Student: The target is a phage tail assembly protein from Chromobacterium: MQDKDPITLDQPIQRGQTQIAAIRISKPSAGQLRGTKLVDLLQMDVGALITLLPRITLPPLTEQEVQAMDPADLTECGIAVASFLGKKERQPSEADTASPAA

The starting design is an 85-residue minibinder: SDREEFQRILRGMAEFLRKNGLSEEEIREAVQVVGRYLSARLARKFFETFQDAPEDLGFSEEEFRFIVLTFARNMKALMEIKKAQ

Co-folded model of the target and the binder:
């Protein structure tokens, strides 16, 4: 399901025989948020992002890969996470009927 | 155009931050970091995230100001690291 556009990495992540040029970030579940604070994520706290991003990225990143991420790419990830936490909600089937323009 | 939309986003962001207690220096710093390192698309997403957060998450204006200031300082710090590379 396409809940989010992929993030194209300015600096692809090297993973031995391959590289990761783009990632997707999903809306975190309550379990995925364990060990992080909403405020820290909304503040783009790097430690919180290192904890959270491995749990919600596709392909899953390691903490070491997040720690080594290009600062501009990490910033884009931080904005995406904040957008999930600030307002963005997944739209179940109700979204199809809730469109006022229809 | 992207240029016109970007300018509107930055002006709206500045006005919103001022309404929420940021000083002119803090606003300039945050807006400069956003304007320098983010595309118009990401700047819009950043602003929209924070424009709705007080109502959706129940932040006081004081809490919101602190969150935005800290976010901007963290982004600036990351971008300064990138420039040094």
């Amino acid at each position: 399901m396409q809940d989010k556009d992929p993030i194209t990495l300015d600096q692809p992540i090297q993973r031995g025989q391959t590289q990761i040029a783009a990632i997707r970030i999903s809306k975190p579940s309550a379990g995925q948020l364990r060990g992080t604070k909403l405020v820290d994520l909304l503040q783009m706290d790097v430690g919180a992002l290192i904890t959270l991003l491995p749990r919600i990225t596709l392909p899953p990143l390691t903490e070491q890969e997040v720690q080594a991420m290009d600062p501009a790419d990490l910033t884009e990830c931080g904005i995406a996470v904040a957008s999930f936490l600030g307002k963005k909600e997944r739209q179940p089937s109700e979204a199809d009927t809730a469109s006022p323009a229809a | 155009s992207d240029r016109e939309e970007f300018q509107r986003i930055l002006r709206g962001m500045a006005e919103f931050l001022r309404k929420n207690g940021l000083s002119e220096e803090e606003i300039r710093e945050a807006v400069q970091v956003v304007g320098r390192y983010l595309s118009a698309r990401l700047a819009r997403k950043f602003f929209e995230t924070f424009q709705d957060a007080p109502e959706d998450l129940g932040f006081s204006e004081e809490e919101f100001r602190f969150i935005v200031l800290t976010f901007a300082r963290n982004m600036k710090a990351l971008m300064e690291i990138k420039k040094a590379q």

Where do they meet?

Tutor: The binder's third and fourth helices and nearby loops cover a mostly helical site. There the target offers nonpolar Leu42, Met44, Pro71 and Ile79, alongside polar Gln43 and acidic Asp70 and Glu76. All structures and effects on binding here are computed, not measured.

Student: What comes of glutamate in place of Asp56 in helix 3, with asparagine in place of Phe66 in helix 4?

Tutor: The pair is predicted to improve binding. Asp56 only grazes the target's Gly86 and Lys87, whereas the longer glutamate rests against Lys88. Residue 66 skims target Gln43 either way. Neither change can be credited alone, and both enter the reference, the best design so far, against which each variant is judged.

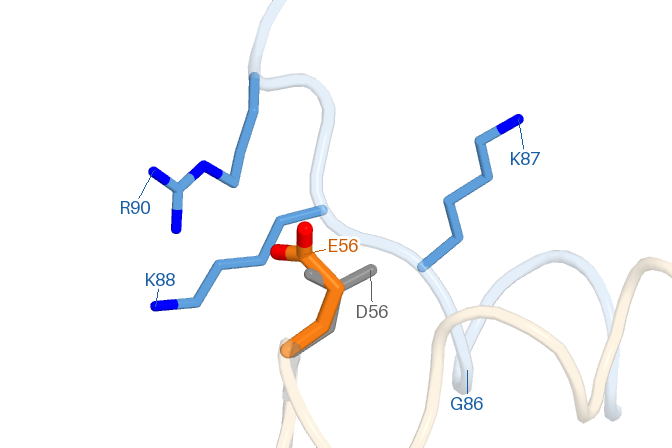
Glutamate (orange) in place of the binder's Asp56 (gray), with target Gly86, Lys87, Lys88 and Arg90 in blue. Only one of the repeated predictions is pictured each time, with dashes for its possible hydrogen bonds; only those that persist from model to model count as bonds in the text.

Student: And glutamine in place of Glu56, with valine in place of Leu78 in helix 4?

Tutor: Predicted binding is weaker, so the reference stands. Glutamine loosens the contact with target Lys88, and the shorter valine keeps target Pro71 but trades Leu74 for Met44. Either loss could be responsible.

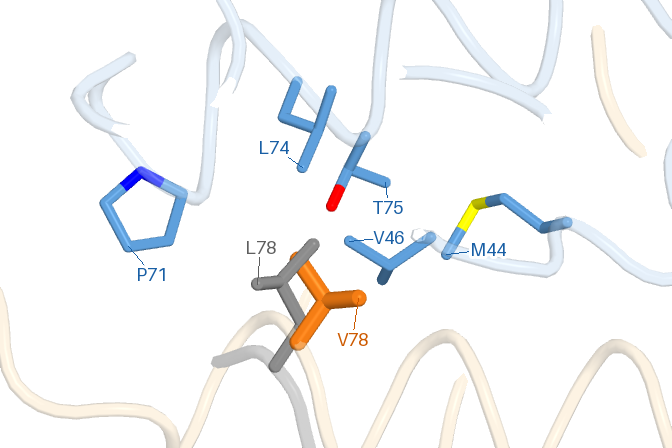
Valine in place of Leu78, with target Met44, Pro71 and Leu74.

Student: What about tyrosine in place of Lys45, in helix 3?

Tutor: That is predicted to impair binding severely. Lysine lies against target Ile79, while tyrosine meets Ser83 and Arg90 instead, and the binder's Ile67 and Phe71 both lose target Leu42. The bulky ring may fit poorly where a slender chain lay, unsettling the wider interface.

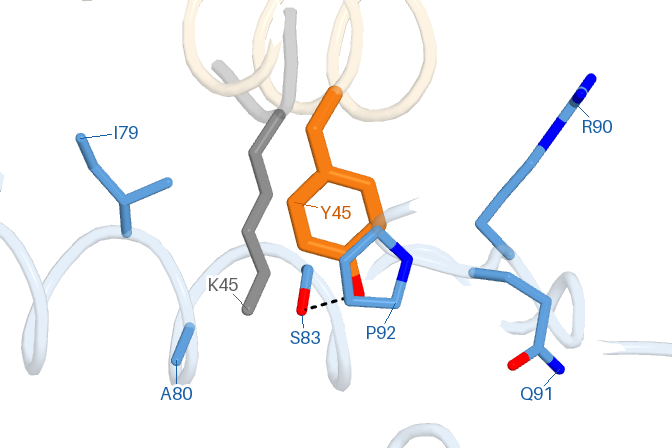
Tyrosine in place of Lys45, with target Ile79, Ser83 and Arg90.

Student: Suppose tyrosine in place of Lys45 comes with methionine in place of Ile67, in helix 4.

Tutor: This too is expected to hurt badly. In the reference, Lys45 touches target Ile79, and Ile67 touches target Leu42 and Gln43. The variant cannot be placed reliably on the target, so its contacts are unknown.

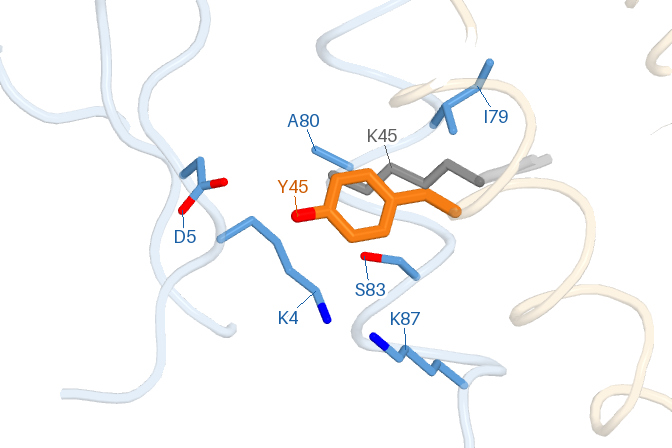
Tyrosine in place of Lys45 in the paired variant, with target Ile79, Ala80 and Ser83.

Student: And arginine in place of Lys45?

Tutor: It is predicted to diminish binding, so lysine stays. Arginine only brushes target Ile79 and Ser83. Since the charge is preserved, the fit of lysine's hydrocarbon stem against Ile79 may be what matters.

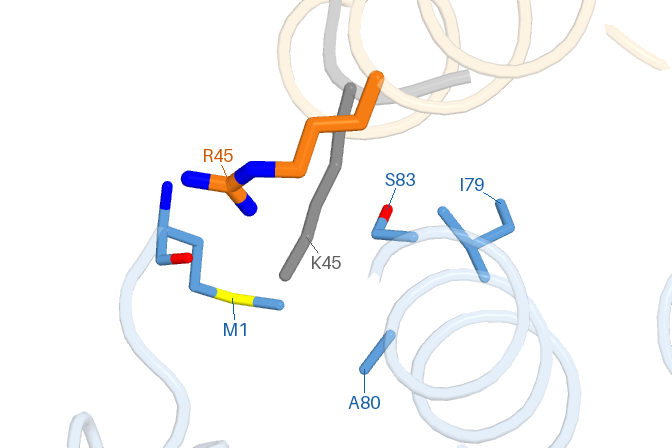
Arginine in place of Lys45, with target Ile79, Ala80 and Ser83.

Student: How does isoleucine in place of Ala72, in helix 4, fare?

Tutor: It is predicted to be helpful and joins the reference. Neither residue has a lasting contact with the target, and the binder's Phe71 loses target Leu42, so the contacts don't explain the gain. Better packing within the binder is one possibility.

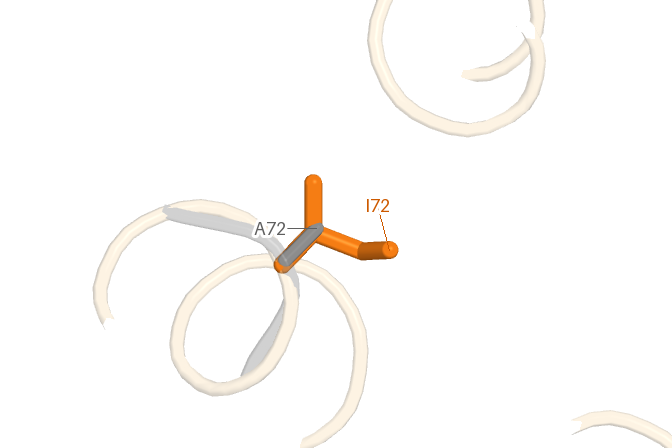
Isoleucine in place of Ala72, with no target residue near enough to show.

Student: What about histidine in place of Met79, farther along that helix?

Tutor: Predicted binding is about the same, and methionine stays. Histidine keeps target Pro71 and exchanges Ala72 for Thr75, while the binder's Leu38 loses target Ile79. The shifts seem to balance out.

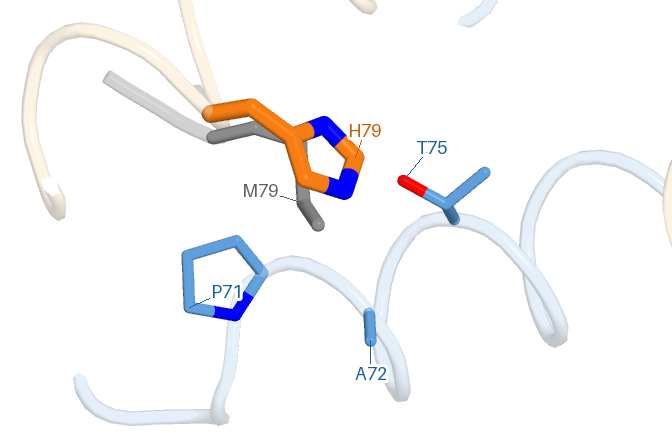
Histidine in place of Met79, with target Pro71, Ala72 and Thr75.

Student: In helix 3, what of isoleucine in place of Ala53, with asparagine in place of Glu56?

Tutor: Together they are predicted to boost binding, and both are kept. Glu56 touches target Lys87 and forms a salt bridge with Arg90; asparagine instead meets Lys88 and hydrogen-bonds to the backbone of Gly86. Ala53 sits against that glycine, whereas isoleucine only skims it and target Leu42. A short amide may suit this helix end on the target, though its effect isn't isolated.

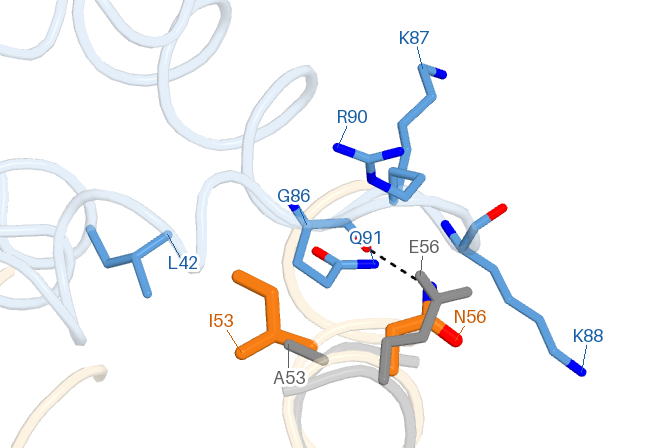
Asparagine in place of Glu56 and isoleucine in place of Ala53, with target Leu42, Gly86, Lys87, Lys88 and Arg90.

Student: And tryptophan in place of Phe46, in the same helix?

Tutor: It is predicted to be harmless, but no better, and isn't kept. The larger ring settles against target Ile79, which phenylalanine hardly reaches. Extra contact need not bring a benefit.

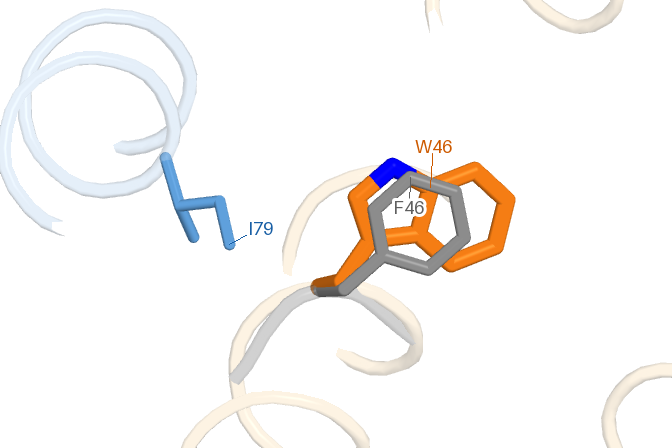
Tryptophan in place of Phe46, with target Ile79.

Student: What about leucine in place of Phe46?

Tutor: Predicted binding is stronger, and Leu46 enters the reference. Leucine also hardly reaches target Ile79, but the binder's Leu38 and Lys45 now lie against it, and binder Asp52 meets target Gly86. A smaller side chain may let its neighbours settle closer.

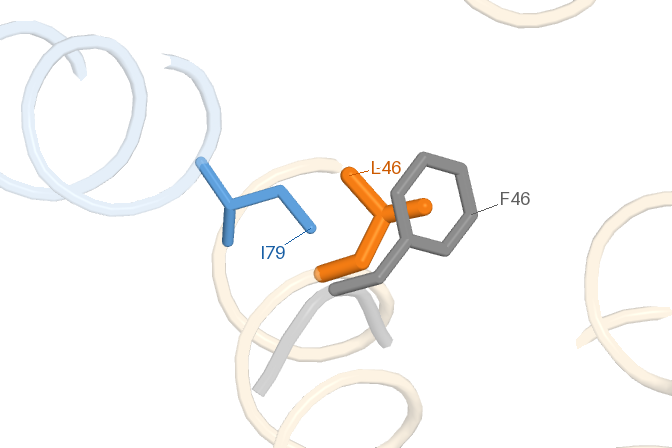
Leucine in place of Phe46, with target Ile79.

Student: In helix 4, what does tyrosine in place of Phe71 do?

Tutor: It is predicted to be very harmful. Phenylalanine nestles among target Gln43, Met44 and Ile79; tyrosine keeps the first two but leaves Ile79 for Leu42. Burying a hydroxyl without a partner is costly, which may push the ring out of position.

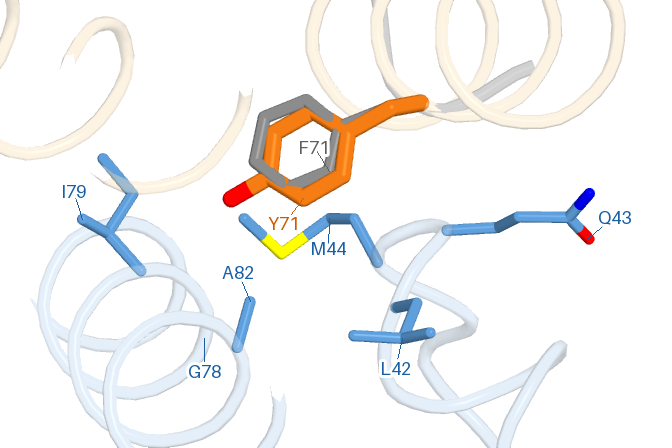
Tyrosine in place of Phe71, with target Leu42, Gln43, Met44 and Ile79.

Student: And tyrosine in place of Phe71, plus arginine in place of Lys82 near that helix's end?

Tutor: Predicted binding is again far weaker. Arginine preserves lysine's salt bridge to target Asp70 and its contact with Pro71, adding Ala72. Tyrosine still misses target Ile79 and, given its effect alone, probably explains the drop.

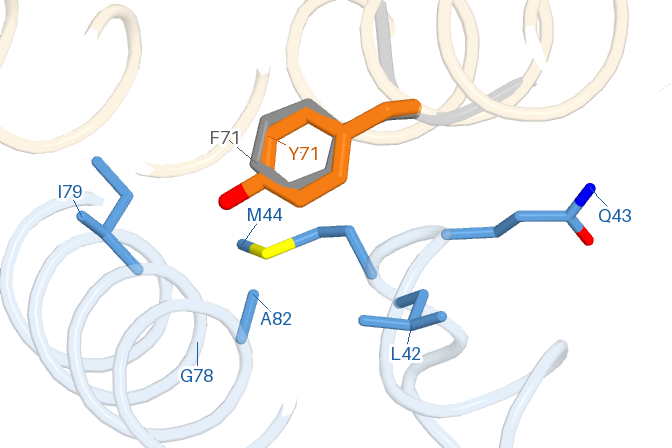
Tyrosine in place of Phe71 in the paired variant, with target Leu42, Gln43, Met44 and Ile79.

Student: What of serine in place of Thr70, with glycine in place of Phe71?

Tutor: The pair is expected to hurt greatly. Serine maintains threonine's contact with target Gln43, but glycine gives up Met44 and Ile79 and scarcely reaches Gln43. The binder's Lys45 and Asp52 lose contacts too. Glycine is the likelier cause, since it leaves a gap and can destabilize a helix.

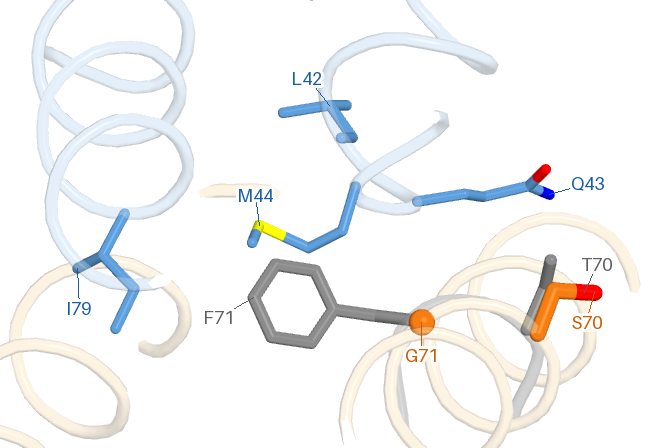
Glycine in place of Phe71 and serine in place of Thr70, with target Gln43, Met44 and Ile79.

Student: How about arginine in place of Phe59, in the loop between helices 3 and 4?

Tutor: Predicted binding hardly moves, so phenylalanine remains. Its contacts with target Val39 and Leu42 give way to a glancing one with Leu38. The binder's Ile67 picks up target Val39, perhaps compensating.

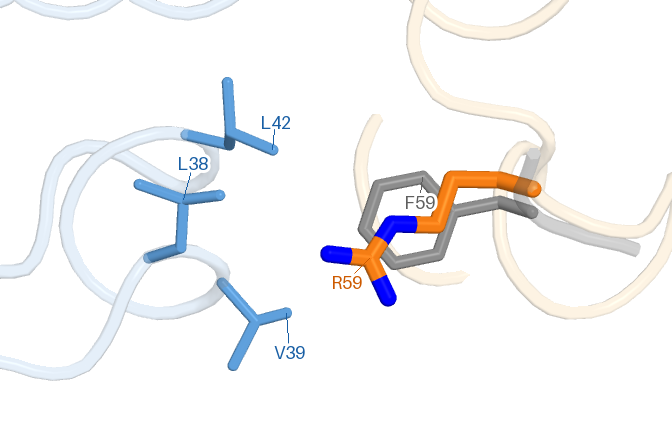
Arginine in place of Phe59, with target Leu38, Val39 and Leu42.

Student: And leucine in place of Phe71, with phenylalanine in place of Met79?

Tutor: The combination is predicted to be neutral and isn't adopted. Leucine holds target Gln43 and Met44 but not Ile79, while Phe79, like methionine, covers target Pro71 and Ala72. Gains elsewhere, including a salt bridge from binder Lys45 to target Glu76, may offset the losses.

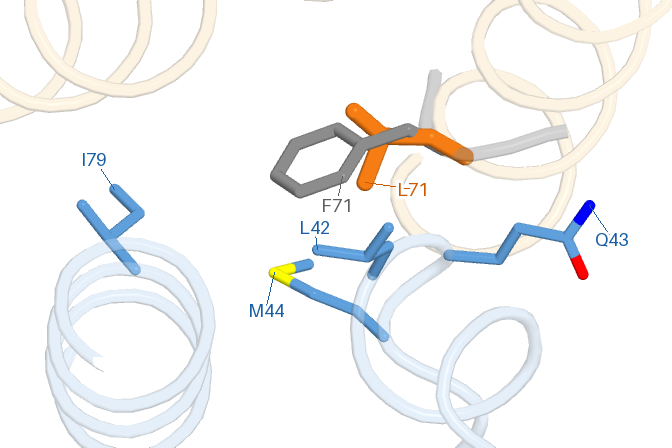
Leucine in place of Phe71 in the paired variant, with target Gln43, Met44 and Ile79.

Student: What about valine in place of Ile67?

Tutor: It is predicted to be harmless, leaving the reference as it is. Both residues touch target Leu42 and Gln43, so isoleucine's extra carbon appears dispensable.

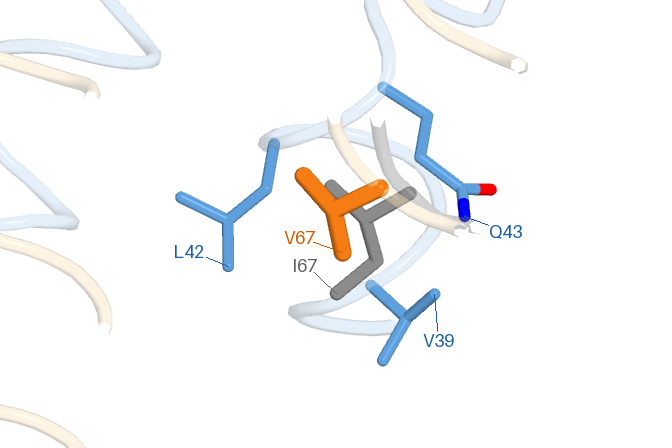
Valine in place of Ile67, with target Val39, Leu42 and Gln43.

Student: And valine in place of Thr49, in helix 3?

Tutor: Predicted binding is essentially unchanged, and threonine stays. These similarly shaped residues both rest on target Ala82 and Ser83, suggesting that shape matters more here than the hydroxyl.

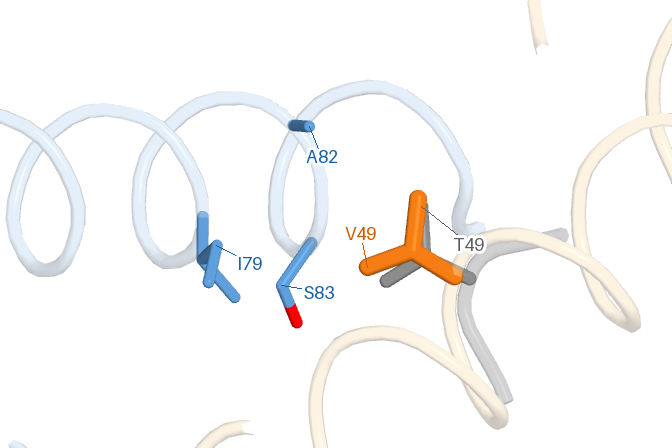
Valine in place of Thr49, with target Ile79, Ala82 and Ser83.

Student: What comes of isoleucine in place of Ala43 in helix 3, with serine in place of Thr70?

Tutor: The pair is expected neither to help nor to hurt, and isn't kept. Residue 43 has no persistent target contact in either form, and serine reaches target Gln43 as threonine does. That supports blaming glycine in the earlier pairing with serine.

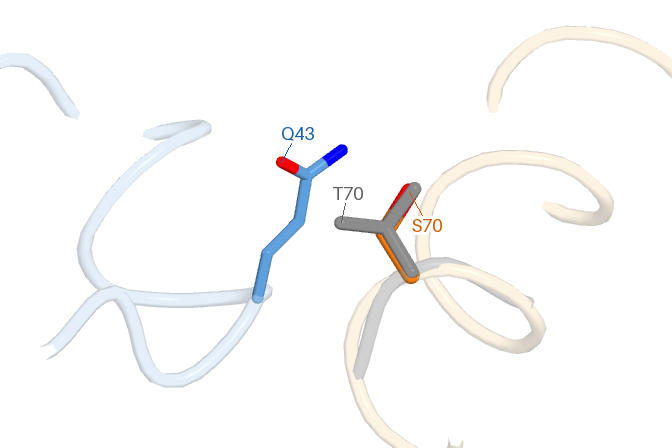
Serine in place of Thr70, with target Gln43.

Student: And leucine in place of Phe71 by itself?

Tutor: That is predicted to impair binding, so phenylalanine stays. Leucine again keeps target Gln43 and Met44 without reaching Ile79, and binder Asp52 loses its salt bridge to target Lys87. The comparison suggests that the binder's Phe79 made up for leucine's shortfall earlier.

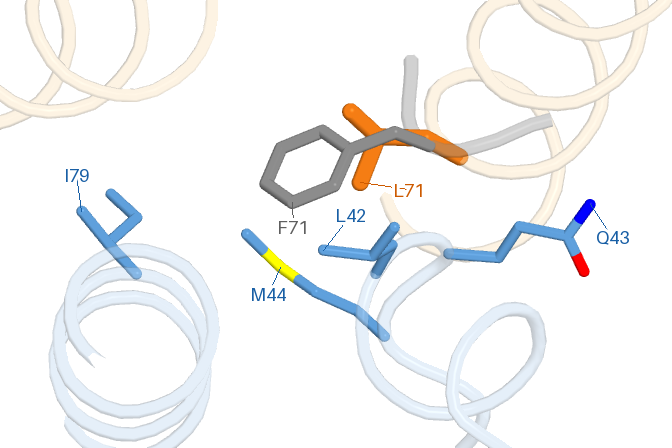
Leucine in place of Phe71, with target Leu42, Gln43, Met44 and Ile79.

Student: Which design is best overall?

Tutor: The one carrying Leu46, Ile53, Asn56, Asn66 and Ile72, whose predicted binding is far stronger than the starting design's, with a confidently modelled interface: SDREEFQRILRGMAEFLRKNGLSEEEIREAVQVVGRYLSARLARKLFETFQDIPENLGFSEEEFRNIVLTFIRNMKALMEIKKAQ

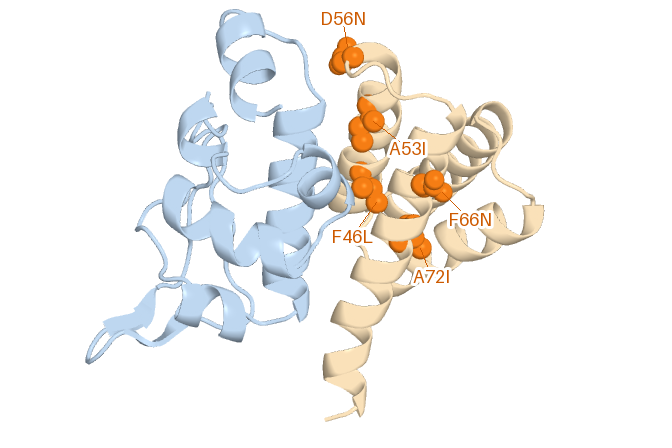
The final complex, with the target pale blue, the binder pale orange and side chains that differ from the start as orange spheres.

Student: So what does this target want from a binder?

Tutor: The predictions favor phenylalanine at binder position 71, spanning target Gln43, Met44 and Ile79, and lysine at 45, lying along that same Ile79. They prefer leucine to an aromatic ring at 46, and isoleucine to alanine at 72, although neither presses on the target. Asn56, bonded to the target's Gly86 backbone, is favored together with Ile53.

Around these, the binder's Arg41, Asp52 and Lys82 form modelled salt bridges with target Glu76, Lys87 and Asp70, respectively, though their worth isn't isolated. Binder positions 49, 59, 67, 70 and 79 appear tolerant. The predictions argue against tyrosine or arginine at 45, and against adding a hydroxyl at 71 or shrinking that side chain without compensation.